The target is a SnoaL-like domain-containing protein from Flavobacteriales.

Target sequence: MNLPVIILELLKAQADFDSKAYSECFSDTALVYDENEIHKGPDEIMKWNEKTNKMYQTQLEVLEFATSNTTNILTTKGTGTFEGSPIVLKYHFELKDGKINSLKITA

Starting nanobody, numbered sequentially along the chain: QVQLVESGGGLVQSGDSLRLSCTASGRIKRFLIMGWYRQAPGKRRELVADIDFLGNTNYADSVKGRFTISRDNTKDTVYLQMNSLKPEDTAVYYCNALYGSTGEEYWGKGTQVTVSS

Computed backbone of the complex, before any changes:
Amino acid sequence: MNLPVIILELLKAQADFDSKAYSECFSDTALVYDENEIHKGPDEIMKWNEKTNKMYQTQLEVLEFATSNTTNILTTKGTGTFEGSPIVLKYHFELKDGKINSLKITA
Amino acid sequence: QVQLVESGGGLVQSGDSLRLSCTASGRIKRFLIMGWYRQAPGKRRELVADIDFLGNTNYADSVKGRFTISRDNTKDTVYLQMNSLKPEDTAVYYCNALYGSTGEEYWGKGTQVTVSS
Repeated sequence: MNLPVIILELLKAQADFDSKAYSECFSDTALVYDENEIHKGPDEIMKWNEKTNKMYQTQLEVLEFATSNTTNILTTKGTGTFEGSPIVLKYHFELKDGKINSLKITA
Repeated sequence: QVQLVESGGGLVQSGDSLRLSCTASGRIKRFLIMGWYRQAPGKRRELVADIDFLGNTNYADSVKGRFTISRDNTKDTVYLQMNSLKPEDTAVYYCNALYGSTGEEYWGKGTQVTVSS
């Protein structure tokens, strides 16, 4: 399973709970859609990731990666302190110029 | 400063095996990708094998089934087990490590592998 380098960097940042490194994976205009909320740009994404890291300490195990012309879907097993853990989470990436331009997280 | 130190090269006969190792020294944490490249005289440096921090591997077609890459993240060490060596595998083998999003890439000084017929 070959992951794009930027997705590998995101996974490493998440494993380290490094929200600055996490946010640096995103383009300046990137959008993150999670739990019916939208986080726009690296600063909002960093603060969102800091908050969720503090609350849930989520660890991700890669289960599958599927790619098409416009969509990259990473299927993970998320383990954390949230109710219902562990849960399968699908990360839908749009990549542009070696950065994440859009991320949608679905259960 | 990060230094990559290779070992395990040498002169062997066709059909023999060698195991290369490369250890990163310095303050850098676990690398995103570590791997091996090789360069024969008069040729371009080519990827032999790499392995990411999750354990996913890539191999050049010319070495598939003969070479195995592995890593020990606790020691920042990558290994290349080279079986069924051929004269065509003769090259300088370079350790390579990619740290992060800035593309910080580090190279070893290389170790010579020579396979005689």

All structures and binding effects here were computed rather than measured, and may be mistaken.

Round 1 introduced T57N into the starting nanobody, and predicted binding was essentially unchanged. Neither side chain at this CDR2 position made lasting contact with the target. Elsewhere, binder I33 lost its contact with target L8 and binder N58 its hydrogen bond to target N2, at no apparent cost. The starting design remained the parent.

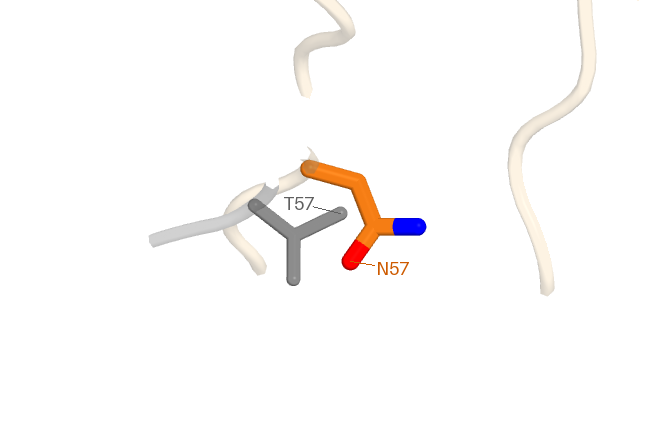
T57N, with no target residue near enough to draw; close-ups show the old side chain in gray, the new one in orange and target residues in blue. Only one of the repeated predictions is pictured each time, with dashes for its possible hydrogen bonds; some don't hold up in repeat predictions, and the text doesn't count them.

In round 2, F53L/L54N was computed to be strongly unfavorable. In the parent's CDR2, F53 lay against L8, L11 and K12 on one face of a target helix, and L54 also touched L8. The variant could not be placed reliably on the target. Shrinking one hydrophobic side chain and making its neighbor polar probably removed too much nonpolar surface, though the two effects could not be separated.

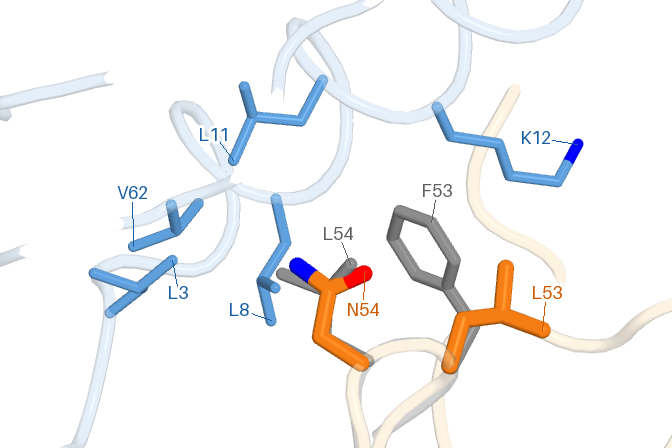
F53L/L54N overlaid on the parent's pose, with target L3, L8, L11, K12 and V62.

Round 3 tested R30I in CDR1, and predicted affinity decreased. The arginine had only grazed target K12 and D16, whereas the isoleucine variant formed a backbone hydrogen bond to K12. Losing a positive charge near the acidic D16 may have mattered, but the contacts alone did not account for the decline.

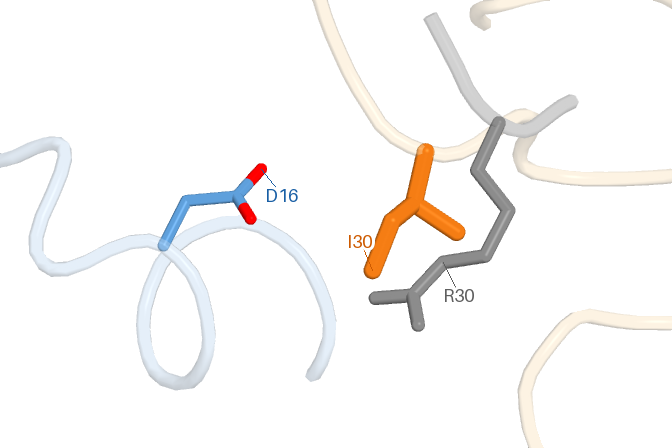
R30I, shown with target D16.

With N56F in round 4, predicted binding was stronger. The asparagine in CDR2 had rested against target M1. Phenylalanine kept that contact and also reached V62 on a target strand. Methionine and valine are both nonpolar, so an aromatic ring plausibly suited them better than a small amide. The gain came despite the loss of the hydrogen bond from binder N58 to target N2, and this variant became the parent.

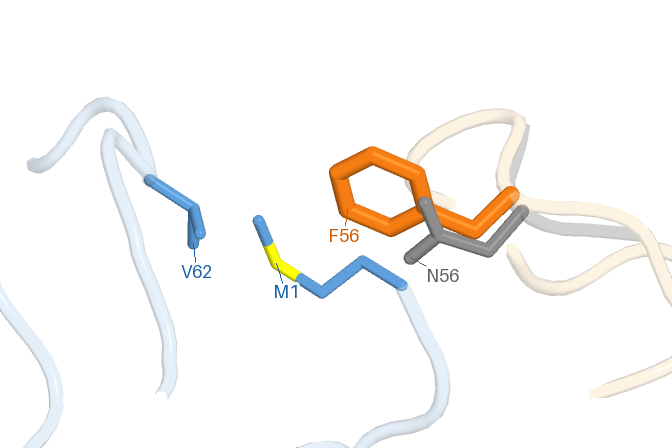
N56F, shown with target M1 and V62.

The round 5 variant, F53W/G100Q, outperformed that parent in silico. Tryptophan preserved the phenylalanine's contacts with target L8, L11 and K12, extended along the helix to A15, and hydrogen bonded to the backbone of L8. Its indole offers both a wider surface and an NH donor, which phenylalanine lacks. In CDR3, Q100 only brushed target E9, as the glycine had, while binder L54 eased away from L8. The contacts pointed toward the tryptophan, but this round alone could not divide the credit. Both mutations were carried forward.

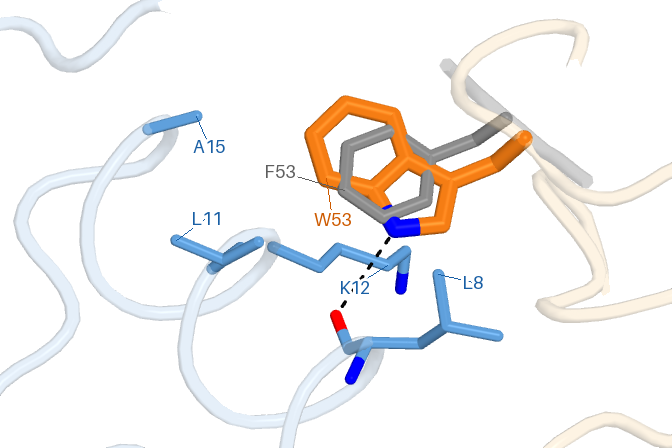
F53W, shown with target L8, L11, K12 and A15.

Round 6 made the reversion W53F, which was expected to be a weaker binder. The contact with target A15 and the hydrogen bond to the L8 backbone both disappeared, and binder L54 settling back against L8 did not compensate. Because Q100 stayed in place, this comparison showed that the tryptophan made a contribution of its own.

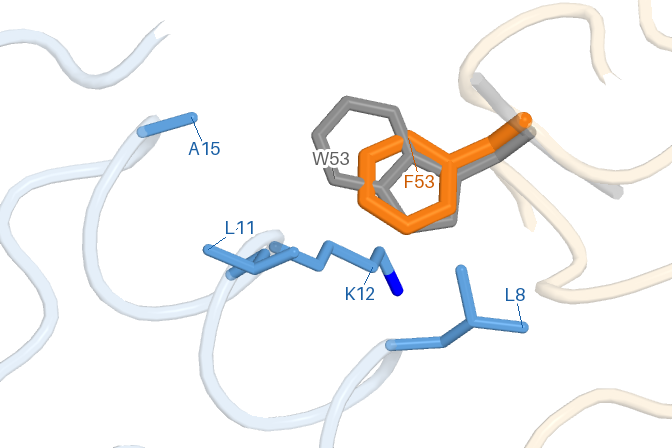
W53F, shown with target L8, L11, K12 and A15.

In round 7, L32F/L54K sharply decreased predicted affinity. Binder L32 in CDR1 had fitted against target L8, E9 and K12, and L54 had sat loosely beside L3, L8, L11 and V62. No dependable bound arrangement emerged for the variant. A ring at 32 may have crowded the helix, or a charge at 54 may have been poorly tolerated among such hydrophobic neighbors.

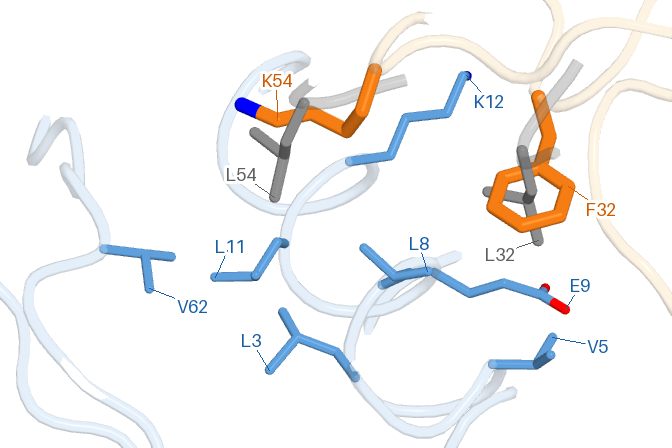
L32F/L54K, shown with target L3, V5, L8, E9, L11, K12 and V62.

Round 8 placed S101W in CDR3, and predicted binding was much weaker. The serine had touched target V5 and held E9 through both its backbone and its side chain. Tryptophan kept the backbone hydrogen bond and spread across target V5, I6, G98 and K99, but gave up the side-chain bond. A small hydroxyl well placed against a carboxylate was apparently worth more than the added contact area.

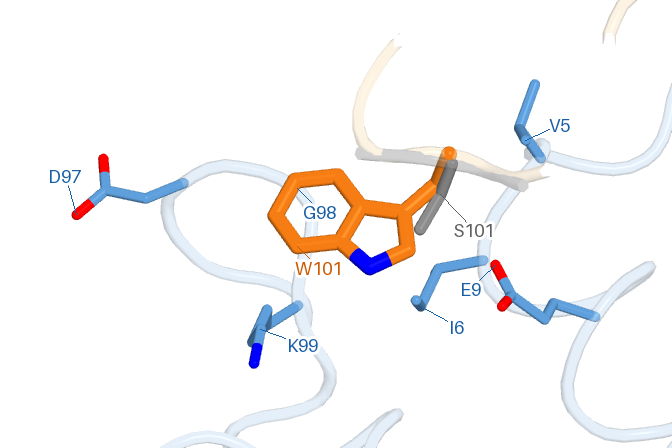
S101W, shown with target V5, I6, E9, D97, G98 and K99.

The R30T/L98K variant of round 9 underperformed badly in silico. In this parent, R30 formed a salt bridge with target D16, although it also lay close to the like charge of K12. Threonine retained the backbone hydrogen bond and packing with K12 but could not form the bridge. In CDR3, replacing L98 with lysine removed a hydrophobic contact with target V5, and binder F56 also lost touch with V62. Either mutation could have been responsible.

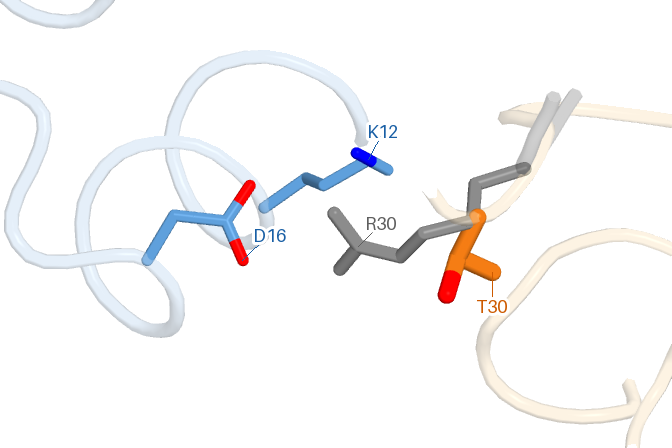
R30T, shown with target K12 and D16.

Round 10 combined K29S/Q100N, and predicted affinity increased. Binder K29 in CDR1 had made no lasting contact, whereas S29 formed a backbone hydrogen bond to target K12. Since that bond did not use the hydroxyl, the serine may have helped by letting the loop shift, or by removing a positive charge near K12. N100 only skimmed target V5 and E9, much as glutamine had skimmed E9. Binder R30 lost its packing with K12 and its salt bridge to D16, so that bridge was evidently dispensable here. Neither mutation was tested alone, and both joined the parent.

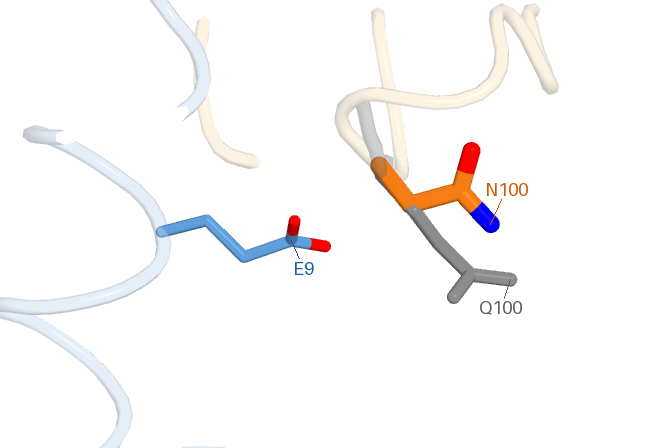
Q100N, shown with target E9.

In round 11, N100Y was computed to be highly unfavorable. Tyrosine made a firmer contact than asparagine had, leaning on target K12, and binder L32 gained contact with L8. However, the neighboring S101 lost its contact with target I6 and its side-chain hydrogen bond to E9. The bulky ring probably displaced CDR3, sacrificing the same bond that S101W had removed directly.

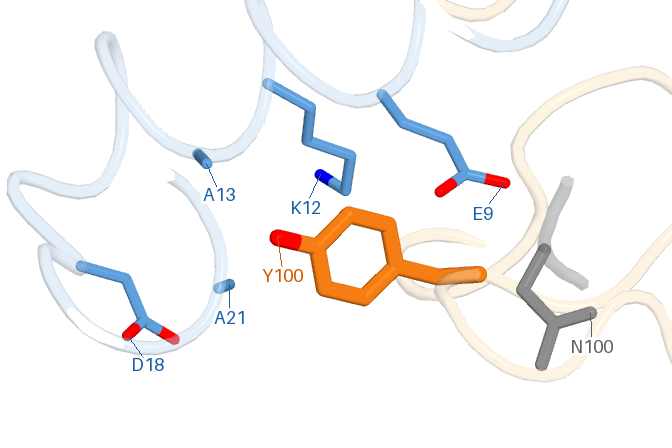
N100Y, shown with target E9, K12, A13, D18 and A21.

Round 12 paired R30Y/L54V, giving a variant expected to be a weaker binder. Tyrosine at 30 was as marginal against target K12 as arginine had been. Valine at 54 made a definite contact with target V62, where leucine had only skirted the hydrophobic patch, and binder F56 gained contact with L3. These gains offered no explanation for the outcome.

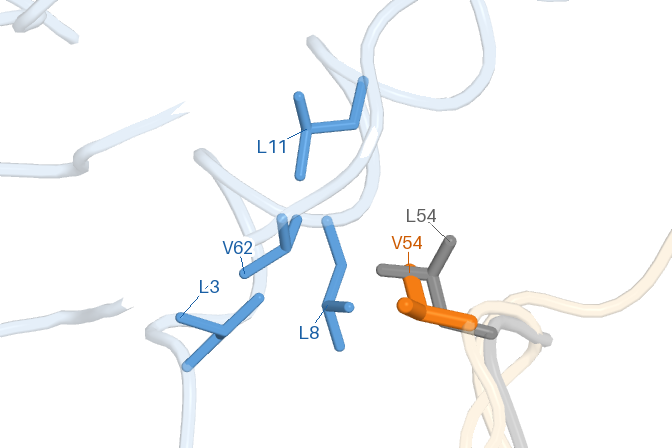
L54V, shown with target L3, L8, L11 and V62.

For R30Y/W53E in round 13, predicted binding was far weaker. The model found no convincing placement for the variant. R30 had been peripheral in the parent, while W53 had covered the target helix from L8 to A15. Putting a carboxylate against that largely nonpolar surface was the likelier cause, even with target K12 nearby, although it was not tested separately.

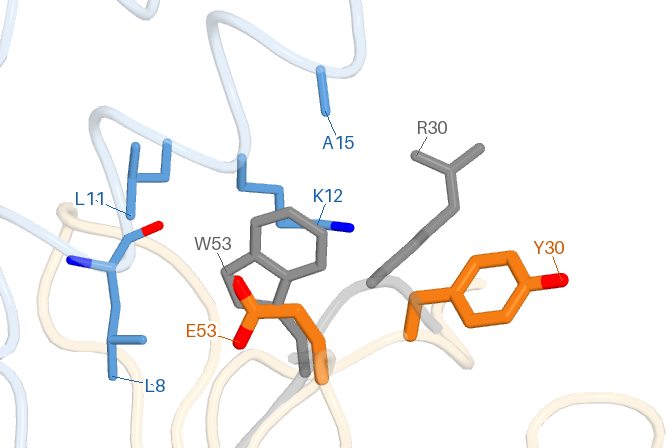
R30Y/W53E overlaid on the parent's pose, with target L8, L11, K12 and A15.

Round 14 brought F56E/L98V, which underperformed the parent in silico. Glutamate at 56 hardly reached target M1 and lost V62, while the shorter valine at 98 no longer held target V5. Binder S101 picked up a contact with V5, but W53 lost its packing against L8. Both mutations stripped away hydrophobic contact, so both may have contributed.

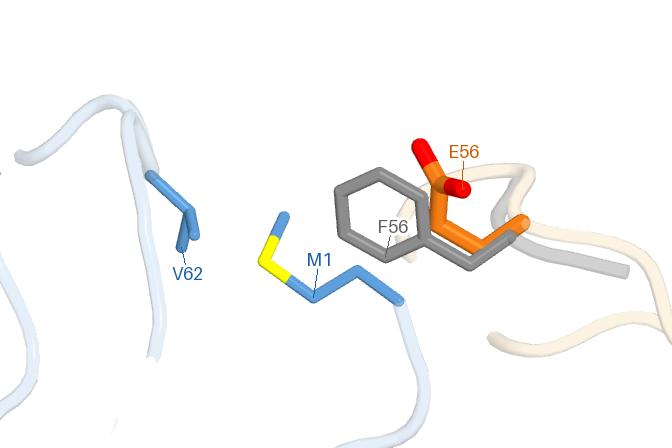
F56E, shown with target M1 and V62.

In round 15, F56I/N100L caused a large decrease in predicted affinity. The parent's F56 had bridged target M1 and V62, and N100 had lain lightly beside V5 and E9. The variant's binding mode was too uncertain for new contacts to be read. Isoleucine may have been a poor substitute for the flat ring, or leucine may have disturbed CDR3 beside the charged E9.

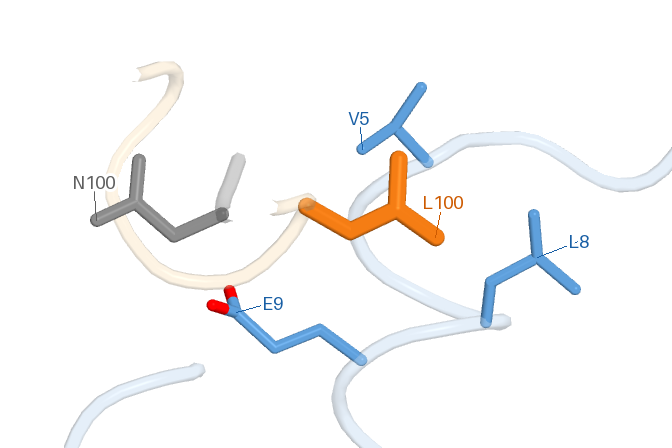
N100L overlaid on the parent's pose, with target V5, L8 and E9.

The round 16 pair, W53L/S101A, was computed to be very unfavorable. Leucine at 53 touched only target K12, giving up L8, L11, A15 and the hydrogen bond to the helix backbone. Alanine at 101 contacted target V5 and I6 and kept the backbone bond to E9, but had no hydroxyl for the side-chain bond. Binder R30 regained its interactions with K12 and D16 without rescuing the design.

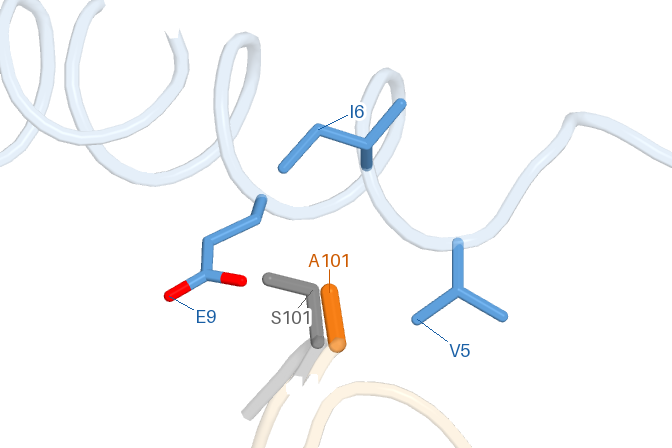
S101A, shown with target V5, I6 and E9.

Round 17 tried W53Y/S101Q, and the result was expected to be a much weaker binder. Tyrosine was a fair mimic of tryptophan, contacting target L8, L11 and K12 and hydrogen bonding to the backbone of L8 and K12, though it missed A15. Binder L54 also regained contact with L8. Glutamine at 101 touched target V5 and I6 but bonded to E9 only through its backbone. Being polar was apparently not enough there, perhaps because serine's short reach mattered, but the tyrosine's share of the loss remained unknown.

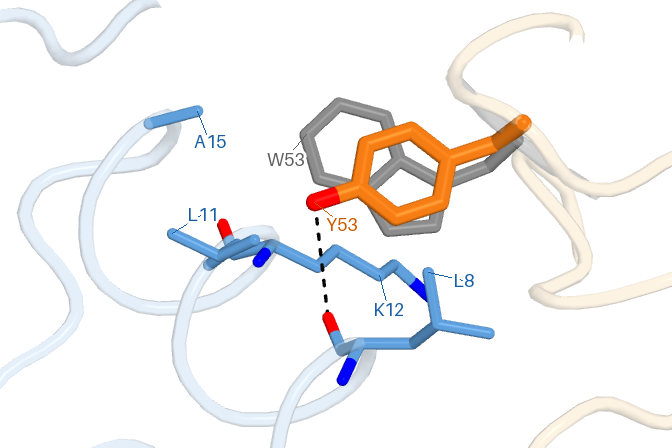
W53Y, shown with target L8, L11, K12 and A15.

With L54V alone in round 18, predicted binding was markedly weaker. Valine stayed only loosely associated with target L3, L8 and L11 and this time missed V62. Binder W53 lost its packing against L8 and S29 its hydrogen bond to K12, while R30 engaged K12 and D16 and L32 gained L8. Leucine may therefore have helped position its neighbors despite its faint contacts. The same mutation had cost less alongside R30Y, for reasons the contacts left unclear.

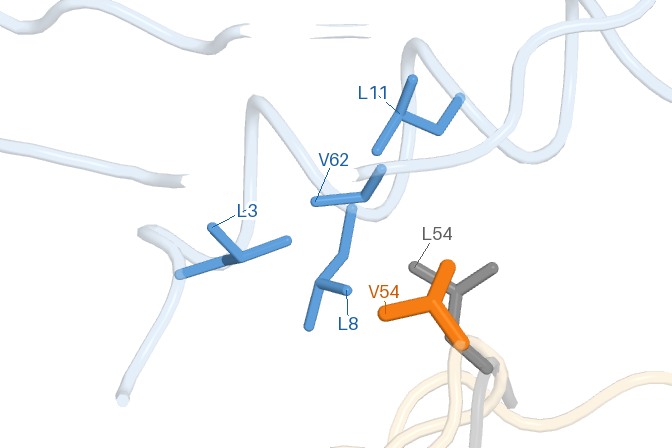
L54V, shown with target L3, L8, L11 and V62.

Round 19 repeated W53F in the parent now carrying S29 and N100, and predicted affinity again decreased. As in round 6, phenylalanine kept target L8, L11 and K12 but lost A15 and the hydrogen bond to the L8 backbone, while binder L54 moved against L8. The preference for tryptophan thus held in both backgrounds.

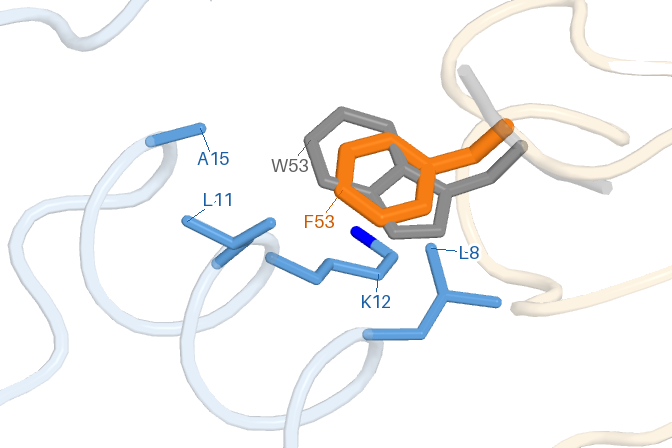
W53F, shown with target L8, L11, K12 and A15.

The best design overall came from round 10 and carried K29S/F53W/N56F/G100N relative to the start. Its predicted binding was far stronger than that of the starting nanobody, and its interface was modelled with confidence.

Final sequence: QVQLVESGGGLVQSGDSLRLSCTASGRISRFLIMGWYRQAPGKRRELVADIDWLGFTNYADSVKGRFTISRDNTKDTVYLQMNSLKPEDTAVYYCNALYNSTGEEYWGKGTQVTVSS

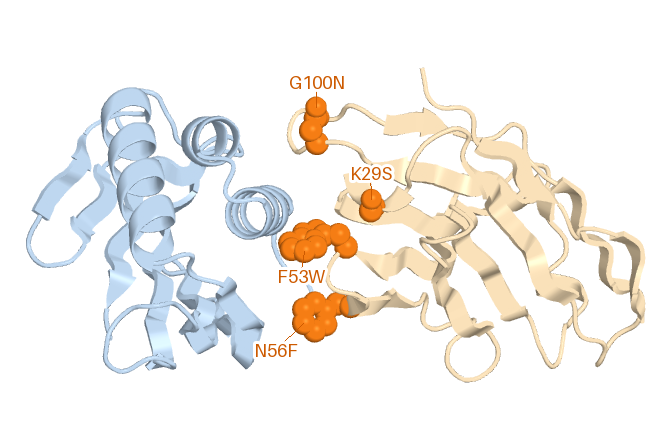
The final complex, with the target in pale blue, the binder in pale orange and the side chains that differ from the start as orange spheres.

Overall, the predictions favored a binder that covered the target's N-terminal helix with hydrophobic side chains and a few well-placed hydrogen bonds. Binder position 53 did best with tryptophan, spanning target L8, L11, K12 and A15 and bonding to the helix backbone. Position 56 favored phenylalanine against target M1 and V62, and position 101 favored serine, holding target E9 through both backbone and hydroxyl.

Around these, binder L32 lay against target E9 and K12, I33 and D52 against L8, and L98 against V5, while the backbone of S29 bonded to K12. Leucine was preferred at 54 despite its light contacts, and asparagine was accommodated at 100 where tyrosine was not.

The predictions argued against smaller side chains at 53 and 54, bulk at 100, and any change that cost S101 its side-chain bond to E9. Charged replacements at 53, 54, 56 and 98 also accompanied weaker predicted binding, though each was tested only alongside another mutation. Extra contacts did not reliably help, especially when they came at the expense of those made by W53 or S101.